# Shaping a minibinder for a Streptomyces immunity protein

How does a small protein grip a surface that mixes exposed backbone, greasy side chains and charged groups? Each polar group it buries gives up water and needs a new partner. That is the problem on this Imm50 family immunity protein from Streptomyces. All structures and binding effects here are computed, not measured, and may be mistaken.

Target: MNGSDWASILGESRFLGELYAGGSPAPEQCELFYVHLDERGDSATLGFETRVLPAAPRPEWREKPYNRFEFYVLLGGLTGFVADGWGSSEAASFDVSVVSDKEIAVRLGSGQGGMRFRASSIRVARTRVYLAAQAP

Starting binder, 68 residues: MREEVERIFEAALKALREKKDPGWIEFNKDKRILTYGYYRDGKEIIVEVDFDENGRIVDVKKRVEPAR

In silico complex, binder last:
């Protein structure tokens, strides 16, 4: 399942839009590899990696070979948290929808399991490229 | 990910939902590390779980630090 507002959010110029010439990698092209949840800060950080490389990479990235792009989605003001277990690590299990100007609905996981919550803020941070060993 | 790591993650997540002992969870699939912490009696209890590529637990370390 694809996130319904993934492309419109991550494709913003202040997020991934400049790196991907006005777009973003598709949700099914991204692997969720990092999760951090902090109750005291009412926050979540989700780390994604993808083999779909930026079309407009930063100049400093061209100095070394790379085959992966990594970015983090930072969610703040978490409410309505529901969890039934941890499911798939793929971004295809990640669904994000704009509910209103200040409320984003987030779902992680597959089938009936996973995590759901609302967030009042979202941003992309800590972008980088790196060289990983190719898997078959 | 495999059953043991998933069970530990779910237990930590449940504790966060109940809000009895505020805490945090950090999972990194590439490093194969699951860490969680909680606060009790002015202390931060931190548990680090290492697992292999098949999701089996290969090490568990616990430490106690002063709460922040």
């Amino acid at each position: 399942m694809n996130g319904s507002d993934w492309a419109s959010i991550l494709g913003e110029s202040r997020f991934l839009g400049e790196l991907y010439a006005g777009g973003s990698p598709a949700p099914e092209q991204c692997e969720l590899f990092y999760v951090h949840l902090d109750e005291r800060g009412d926050s979540a950080t989700l780390g994604f990696e993808t083999r779909v490389l930026p079309a407009a990479p930063r100049p400093e990235w061209r100095e070394k070979p790379y085959n992966r792009f990594e970015f983090y989605v930072l969610l703040g003001g978490l409410t309505g948290f529901v969890a039934d277990g941890w499911g798939s690590s793929e971004a295809a299990s990640f669904d994000v929808s704009v509910v209103s100007d200040k409320e984003i609905a987030v779902r992680l996981g597959s089938g009936q399991g996973g995590m759901r919550f609302r967030a009042s803020s979202i941003r992309v941070a800590r972008t980088r490229v790196y060289l990983a060993a190719q898997a078959p | 990910m495999r059953e043991e790591v998933e069970r530990i993650f779910e237990a930590a997540l449940k504790a966060l939902r109940e809000k009895k002992d505020p805490g945090w969870i950090e999972f990194n699939k590439d490093k194969r590390i699951l860490t969680y912490g909680y606060y009790r009696d002015g202390k931060e209890i931190i548990v680090e779980v290492d697992f292999d590529e098949n999701g089996r637990i290969v090490d568990v370390k616990k430490r106690v630090e002063p709460a922040r």

The binder's first strand pairs with a target strand, while its helix lies against target Phe81 and Trp86. Each design is compared with the baseline, the best so far, and its swaps are kept only if it becomes the new baseline. Swapped residues are the binder's; their partners are the target's.

## Lys29Thr and Asp30His

Loop residue Lys29 forms a salt bridge with target Glu31, while Asp30 touches Phe33 near acidic Glu49. What if both charges go?

The design comes out ahead in the prediction and becomes the baseline. Thr29 trades the bridge for a hydrogen bond to Phe33's backbone, and His30 touches Phe33 and Glu49. Relieving repulsion may help.

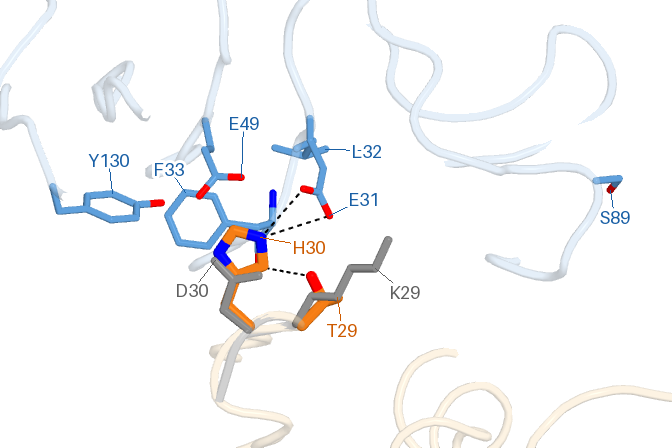
Lys29Thr and Asp30His near target Glu31, Phe33 and Glu49, with old side chains gray, new ones orange and target residues blue. Here and below, any dashes link polar atoms that lie close in one sampled model; the discussion ignores those that don't recur across predictions.

## Leu16Val and His30Tyr

Helix residue Leu16 touches target Leu37 and Glu39; His30 meets Phe33 and Glu49. What comes of shrinking one and enlarging the other?

Computed binding goes down. Tyr30 adds a hydrogen bond to Glu49, but Val16 only grazes Glu39, so lost reach may outweigh the new bond.

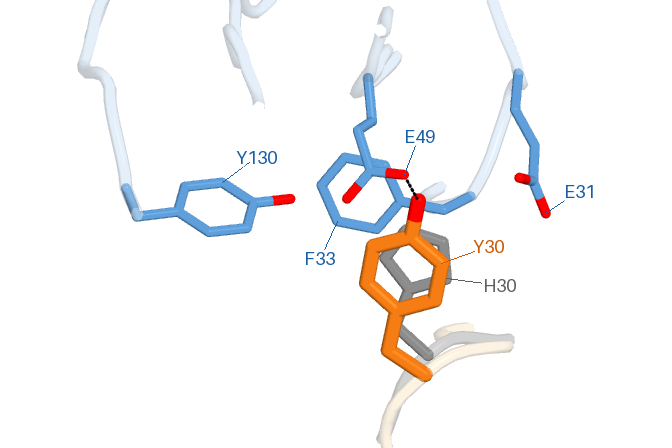
His30Tyr beside target Phe33 and Glu49.

## Phe9Ile and Arg68Phe

Helix residue Phe9 rests against target Trp86, and terminal Arg68's backbone hydrogen-bonds to Arg40. How do these replacements fare?

They bring a predicted loss. Ile9 still meets Trp86, perhaps less snugly than a ring, while Phe68 finds no lasting partner.

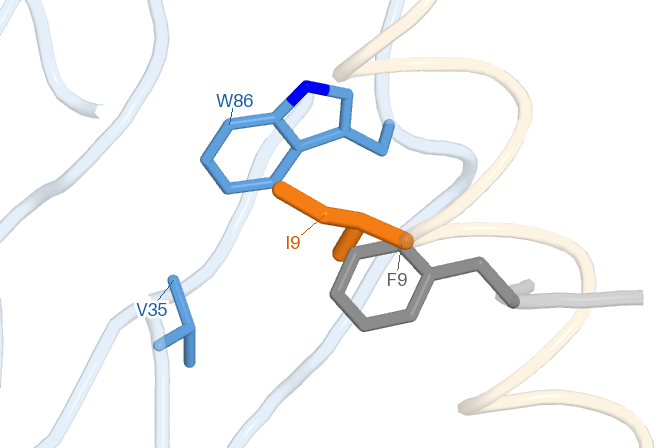
Phe9Ile beside target Val35 and Trp86.

## Leu16Tyr

Leu16 lies against target Leu37 and Glu39. What does a larger, aromatic side chain do here?

It is predicted to strengthen binding and joins the baseline. Tyr16 keeps both partners and adds Asp38 and Phe81, apparently filling space that leucine leaves open.

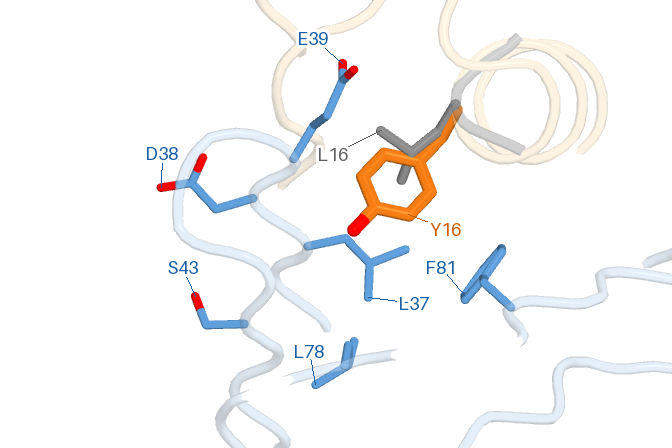
Leu16Tyr among target Leu37, Asp38, Glu39 and Phe81.

## Phe9Leu and Phe27His

Phe9 touches target Val35 and Trp86, while strand residue Phe27 pairs with Val35 through its backbone. What happens without these phenylalanines?

The predicted loss is large. His27 gains hydrogen bonds to Trp86 and Gly87's backbone, but Leu9 hardly reaches Trp86. Polar contacts may be poor compensation for hydrophobic packing here.

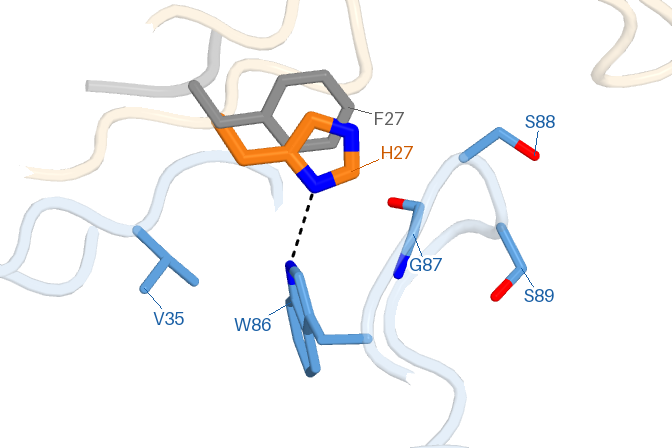
Phe27His near target Val35, Trp86, Gly87 and Ser88.

## Phe9Tyr, Glu10Arg, Ile25Glu and Thr29Met

On the helix, Phe9 meets target Val35 and Trp86, and Glu10 meets Gly85. Ile25 and Thr29 pair with the backbones of Leu37 and Phe33. What if all four change?

Computed binding drops sharply. Backbone pairing survives and Arg10 reaches Trp86, but Tyr9 has no stable contact. Polar groups at 9 and 25 may be costly in greasy surroundings.

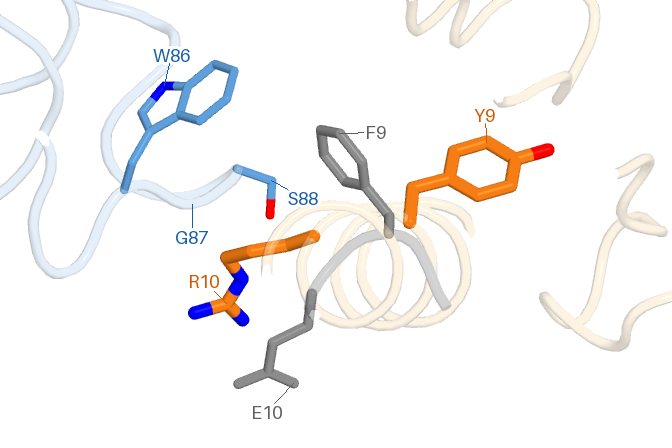
Phe9Tyr and Glu10Arg near target Trp86, with the old binder laid onto the new pose.

## Ile25Ala and Glu26Gly

Ile25 pairs with target Leu37; Glu26 touches His36 and hydrogen-bonds to Tyr34. How does trimming these strand residues play out?

The design falls far behind in the prediction. Ala25 keeps the pairing, but Gly26 merely brushes Val35 and His36. Flexible glycine probably also loosens the strand.

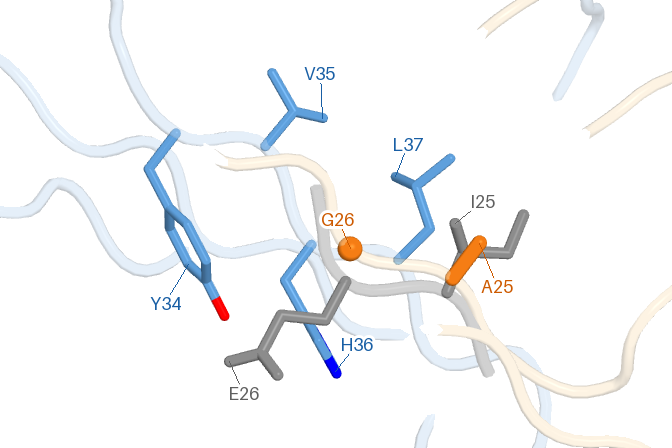
Ile25Ala and Glu26Gly opposite target Tyr34 through Leu37.

## Glu10Tyr

Glu10 sits against target Gly85. What does a ring offer there?

This design is predicted to bind worse. Tyr10 still touches Gly85, and the contacts do not explain the result.

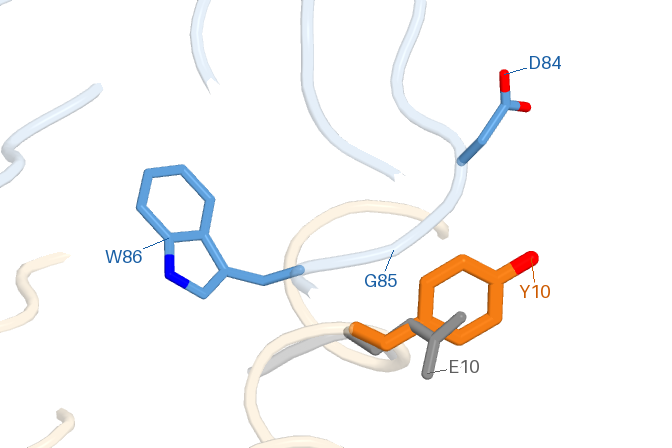
Glu10Tyr beside target Asp84, Gly85 and Trp86.

## Glu6Thr and Tyr16Phe

Helix residue Glu6 touches target Gly87, and Tyr16 spans Leu37 through Glu39 and Phe81. What follows from shortening one and removing the other's hydroxyl?

A predicted loss follows. Thr6 only skims Trp86, and Phe16 retains just Glu39. The hydroxyl may help seat the ring, though its effect is not isolated.

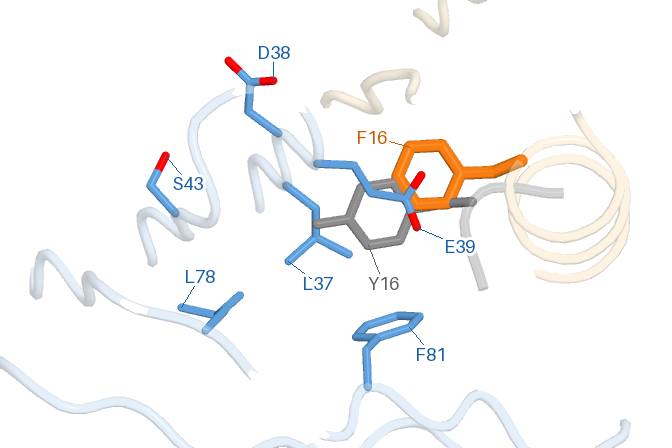
Tyr16Phe near target Leu37, Glu39 and Phe81.

## Arg2Ser, Lys19Arg, Phe27His and Thr29Tyr

Helix residue Arg2 hydrogen-bonds to target Trp86's backbone, loop residue Lys19 touches Glu39, and Phe27 and Thr29 pair with Val35 and Phe33. Where does changing them lead?

Computed binding declines. Arg19 forms a salt bridge with Asp42 and Tyr29 hydrogen-bonds to Trp86, but Ser2 disengages and binder Phe9 loses Val35. Those losses may dominate.

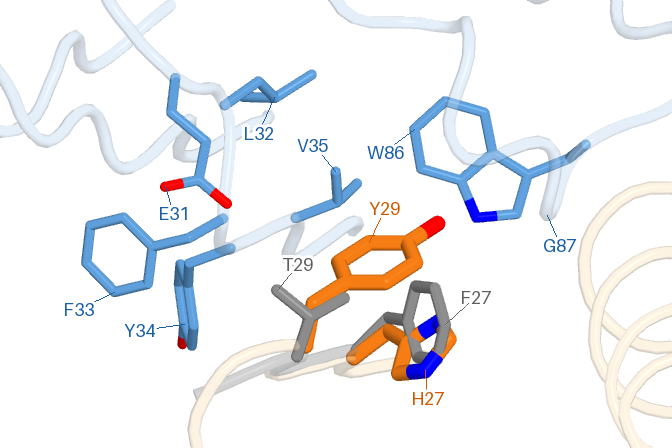
Thr29Tyr and Phe27His near target Phe33, Val35 and Trp86.

## Arg2Met and Glu6Gln

Arg2 bonds to target Trp86's backbone, and Glu6 meets Gly87. What if both become neutral?

The pair is predicted to weaken binding. Gln6 keeps Gly87, but methionine cannot donate arginine's hydrogen bond, a plausible cost.

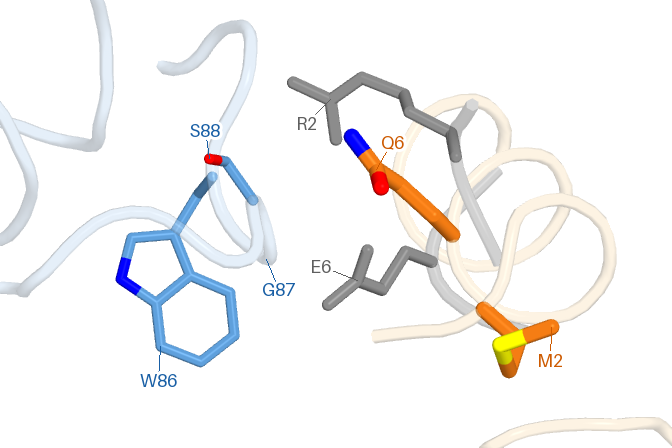
Arg2Met and Glu6Gln near target Trp86 and Gly87.

## Glu26Thr and Asn28Asp

Along the strand, Glu26 contacts target Tyr34 and His36, and Asn28 touches Phe33 and Tyr34. What does relocating the acid do?

It yields a predicted gain and a new baseline. Both new residues touch Tyr34, Thr26 hydrogen-bonds to His36, and binder Tyr16 now bonds to Glu39's backbone. Threonine's preference for strands may contribute.

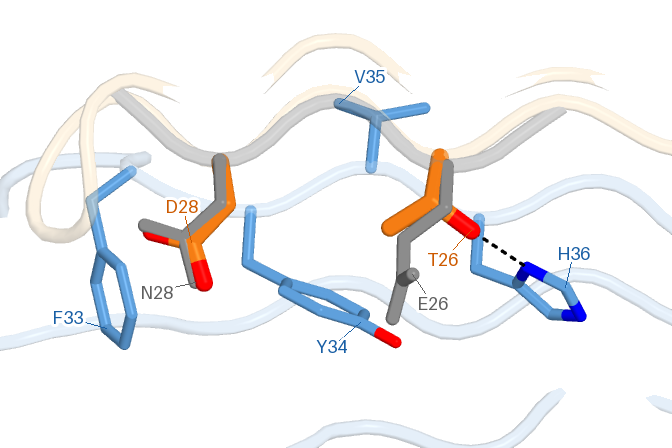
Glu26Thr and Asn28Asp opposite target Tyr34 and His36.

## Glu10Ser, Arg17Ala, Gly23Lys and Phe27Tyr

On the helix, Glu10 touches target Gly85, and Arg17 touches Phe81 and Val82. On the strand, Gly23 and Phe27 pair with Glu39 and Val35. How does this combination compare?

It is predicted to bind better and becomes the baseline. Those contacts persist, while Ser10 adds a hydrogen bond to Trp86's backbone and Lys23 a salt bridge to Glu39. Both plausibly help, but no single swap can claim the credit.

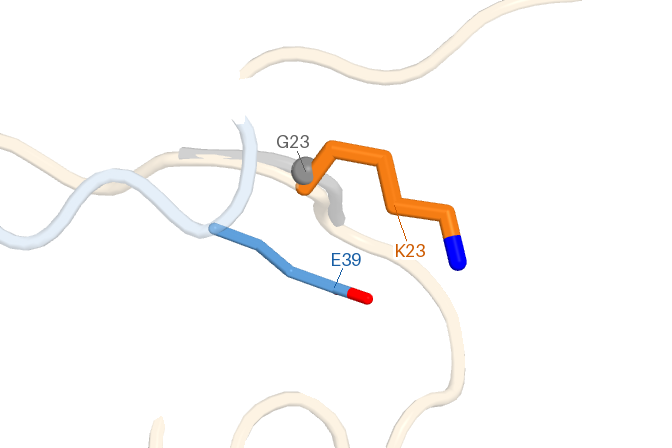
Gly23Lys beside target Glu39.

## Leu13Phe

Helix residue Leu13 nestles against target Trp86 and Met115. What does extra bulk do?

Computed binding goes down steeply. Phe13 adds Leu37, but binder Glu6, Phe9 and Ser10 lose Gly87, Val35 and Gly85, respectively. The ring may wedge the helix away.

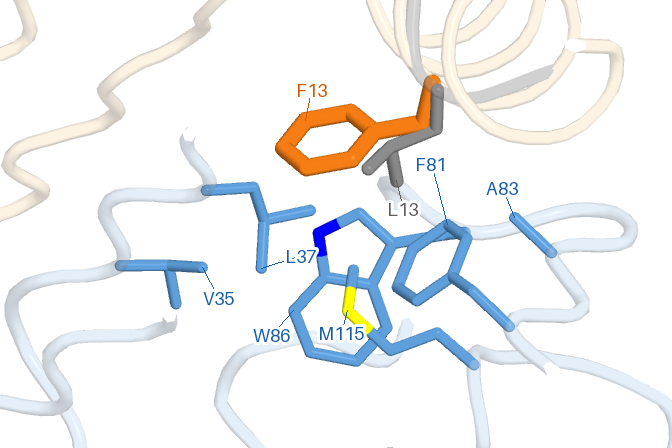
Leu13Phe among target Leu37, Trp86 and Met115.

## Glu6Lys and Lys19Arg

Glu6 meets target Gly87, while Lys19 now only grazes Glu39. What if the first reverses charge and the second becomes arginine?

The result is a large predicted loss. Lys6 moves to Trp86, Ala91 and Ala92, and Arg19 holds no partner. Binder Arg68 also nears target Arg40, possibly adding repulsion.

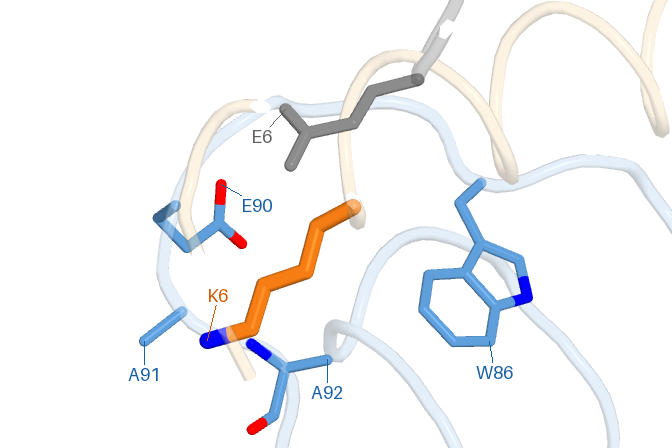
Glu6Lys near target Trp86, Ala91 and Ala92, with the old binder laid onto the new pose.

## Glu6Arg and His30Arg

Glu6 touches target Gly87; His30 contacts Glu31, Phe33 and Glu49. How do arginines fare here?

They come out far behind in the prediction, despite salt bridges from Arg6 to Glu90 and from Arg30 to Glu49 and Glu70. Arg30 also approaches target Arg128, the binder shifts, and its Tyr16 loses Leu37. The bridges may come at the expense of fit.

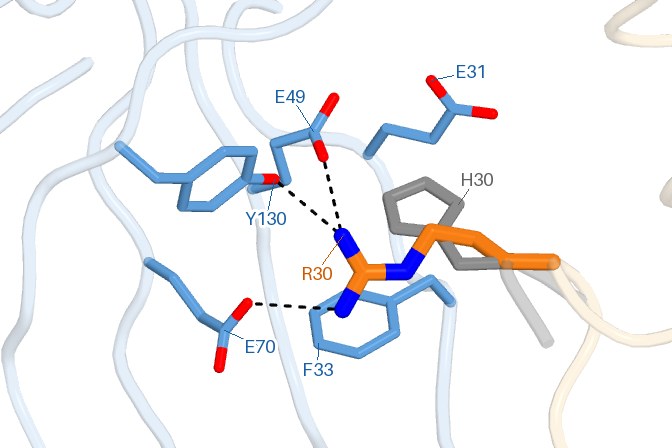
His30Arg near target Phe33, Glu49, Glu70 and Tyr130.

## Ser10Glu and Tyr16Gln

Ser10 bonds to target Trp86's backbone, and Tyr16 to those of Asp38 and Glu39. What do flexible polar replacements bring?

They are predicted to weaken binding greatly. Glu10 touches Trp86 without the bond, Gln16 loses its hold, and the binder shifts. Since earlier baselines carry Glu10, the missing ring is the likelier cause.

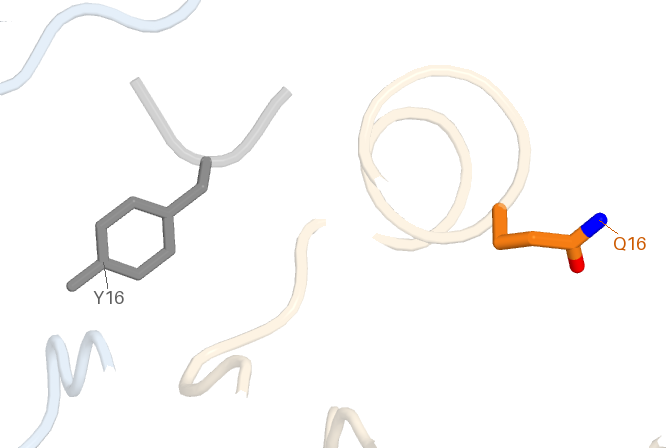
Tyr16Gln, with the old binder laid onto the new pose and no target residue close enough to draw.

## Tyr16Ala and Asp28Glu

Tyr16 covers target Leu37 through Glu39 and Phe81, while Asp28 touches Tyr34. What if one shrinks and the other lengthens?

Computed binding falls heavily. Glu28 keeps Tyr34, but Ala16 makes no lasting contact, again implicating the loss of tyrosine.

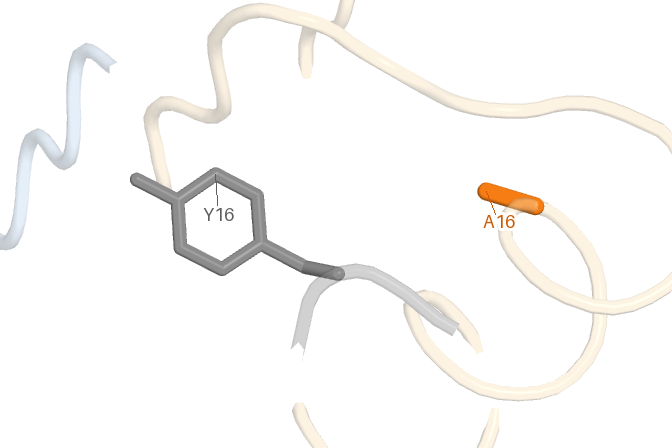
Tyr16Ala, with no target residue close enough to draw.

## What this target wants

The best design, predicted to bind far better than the start, carries Glu10Ser, Leu16Tyr, Arg17Ala, Gly23Lys, Glu26Thr, Phe27Tyr, Asn28Asp, Lys29Thr and Asp30His.

Final binder: MREEVERIFSAALKAYAEKKDPKWITYDTHKRILTYGYYRDGKEIIVEVDFDENGRIVDVKKRVEPAR

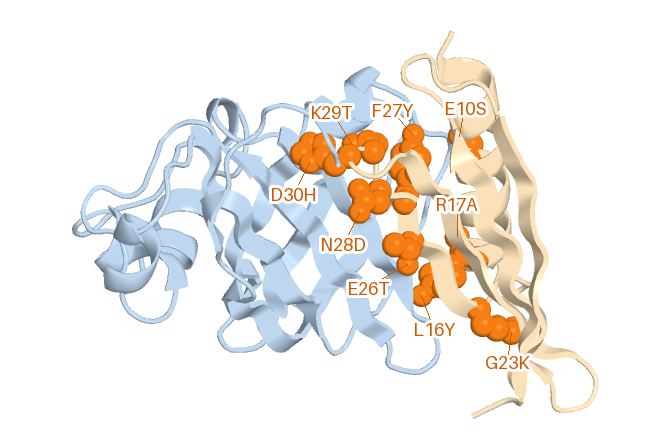
The final complex, target pale blue and binder pale orange, with changed side chains as orange spheres.

The predictions favor backbone pairing through binder positions 23, 25, 27 and 29, beside a closely fitted helix. That helix offers Phe9 to target Val35 and Trp86, Leu13 to Trp86 and Met115, and Tyr16 to Leu37 through Glu39 and Phe81. Only Tyr16's gain is isolated.

As parts of combinations, the predictions also favor small, polar Ser10, positive Lys23 beside target Glu39, hydrogen-bonding threonines at 26 and 29, and histidine at 30. They disfavor rings at 10 and 13, and designs that replace Phe9 or Tyr16, strip the side chains at 25 and 26, or put positive charge at 6. New salt bridges and hydrogen bonds seem to pay only when the existing packing survives.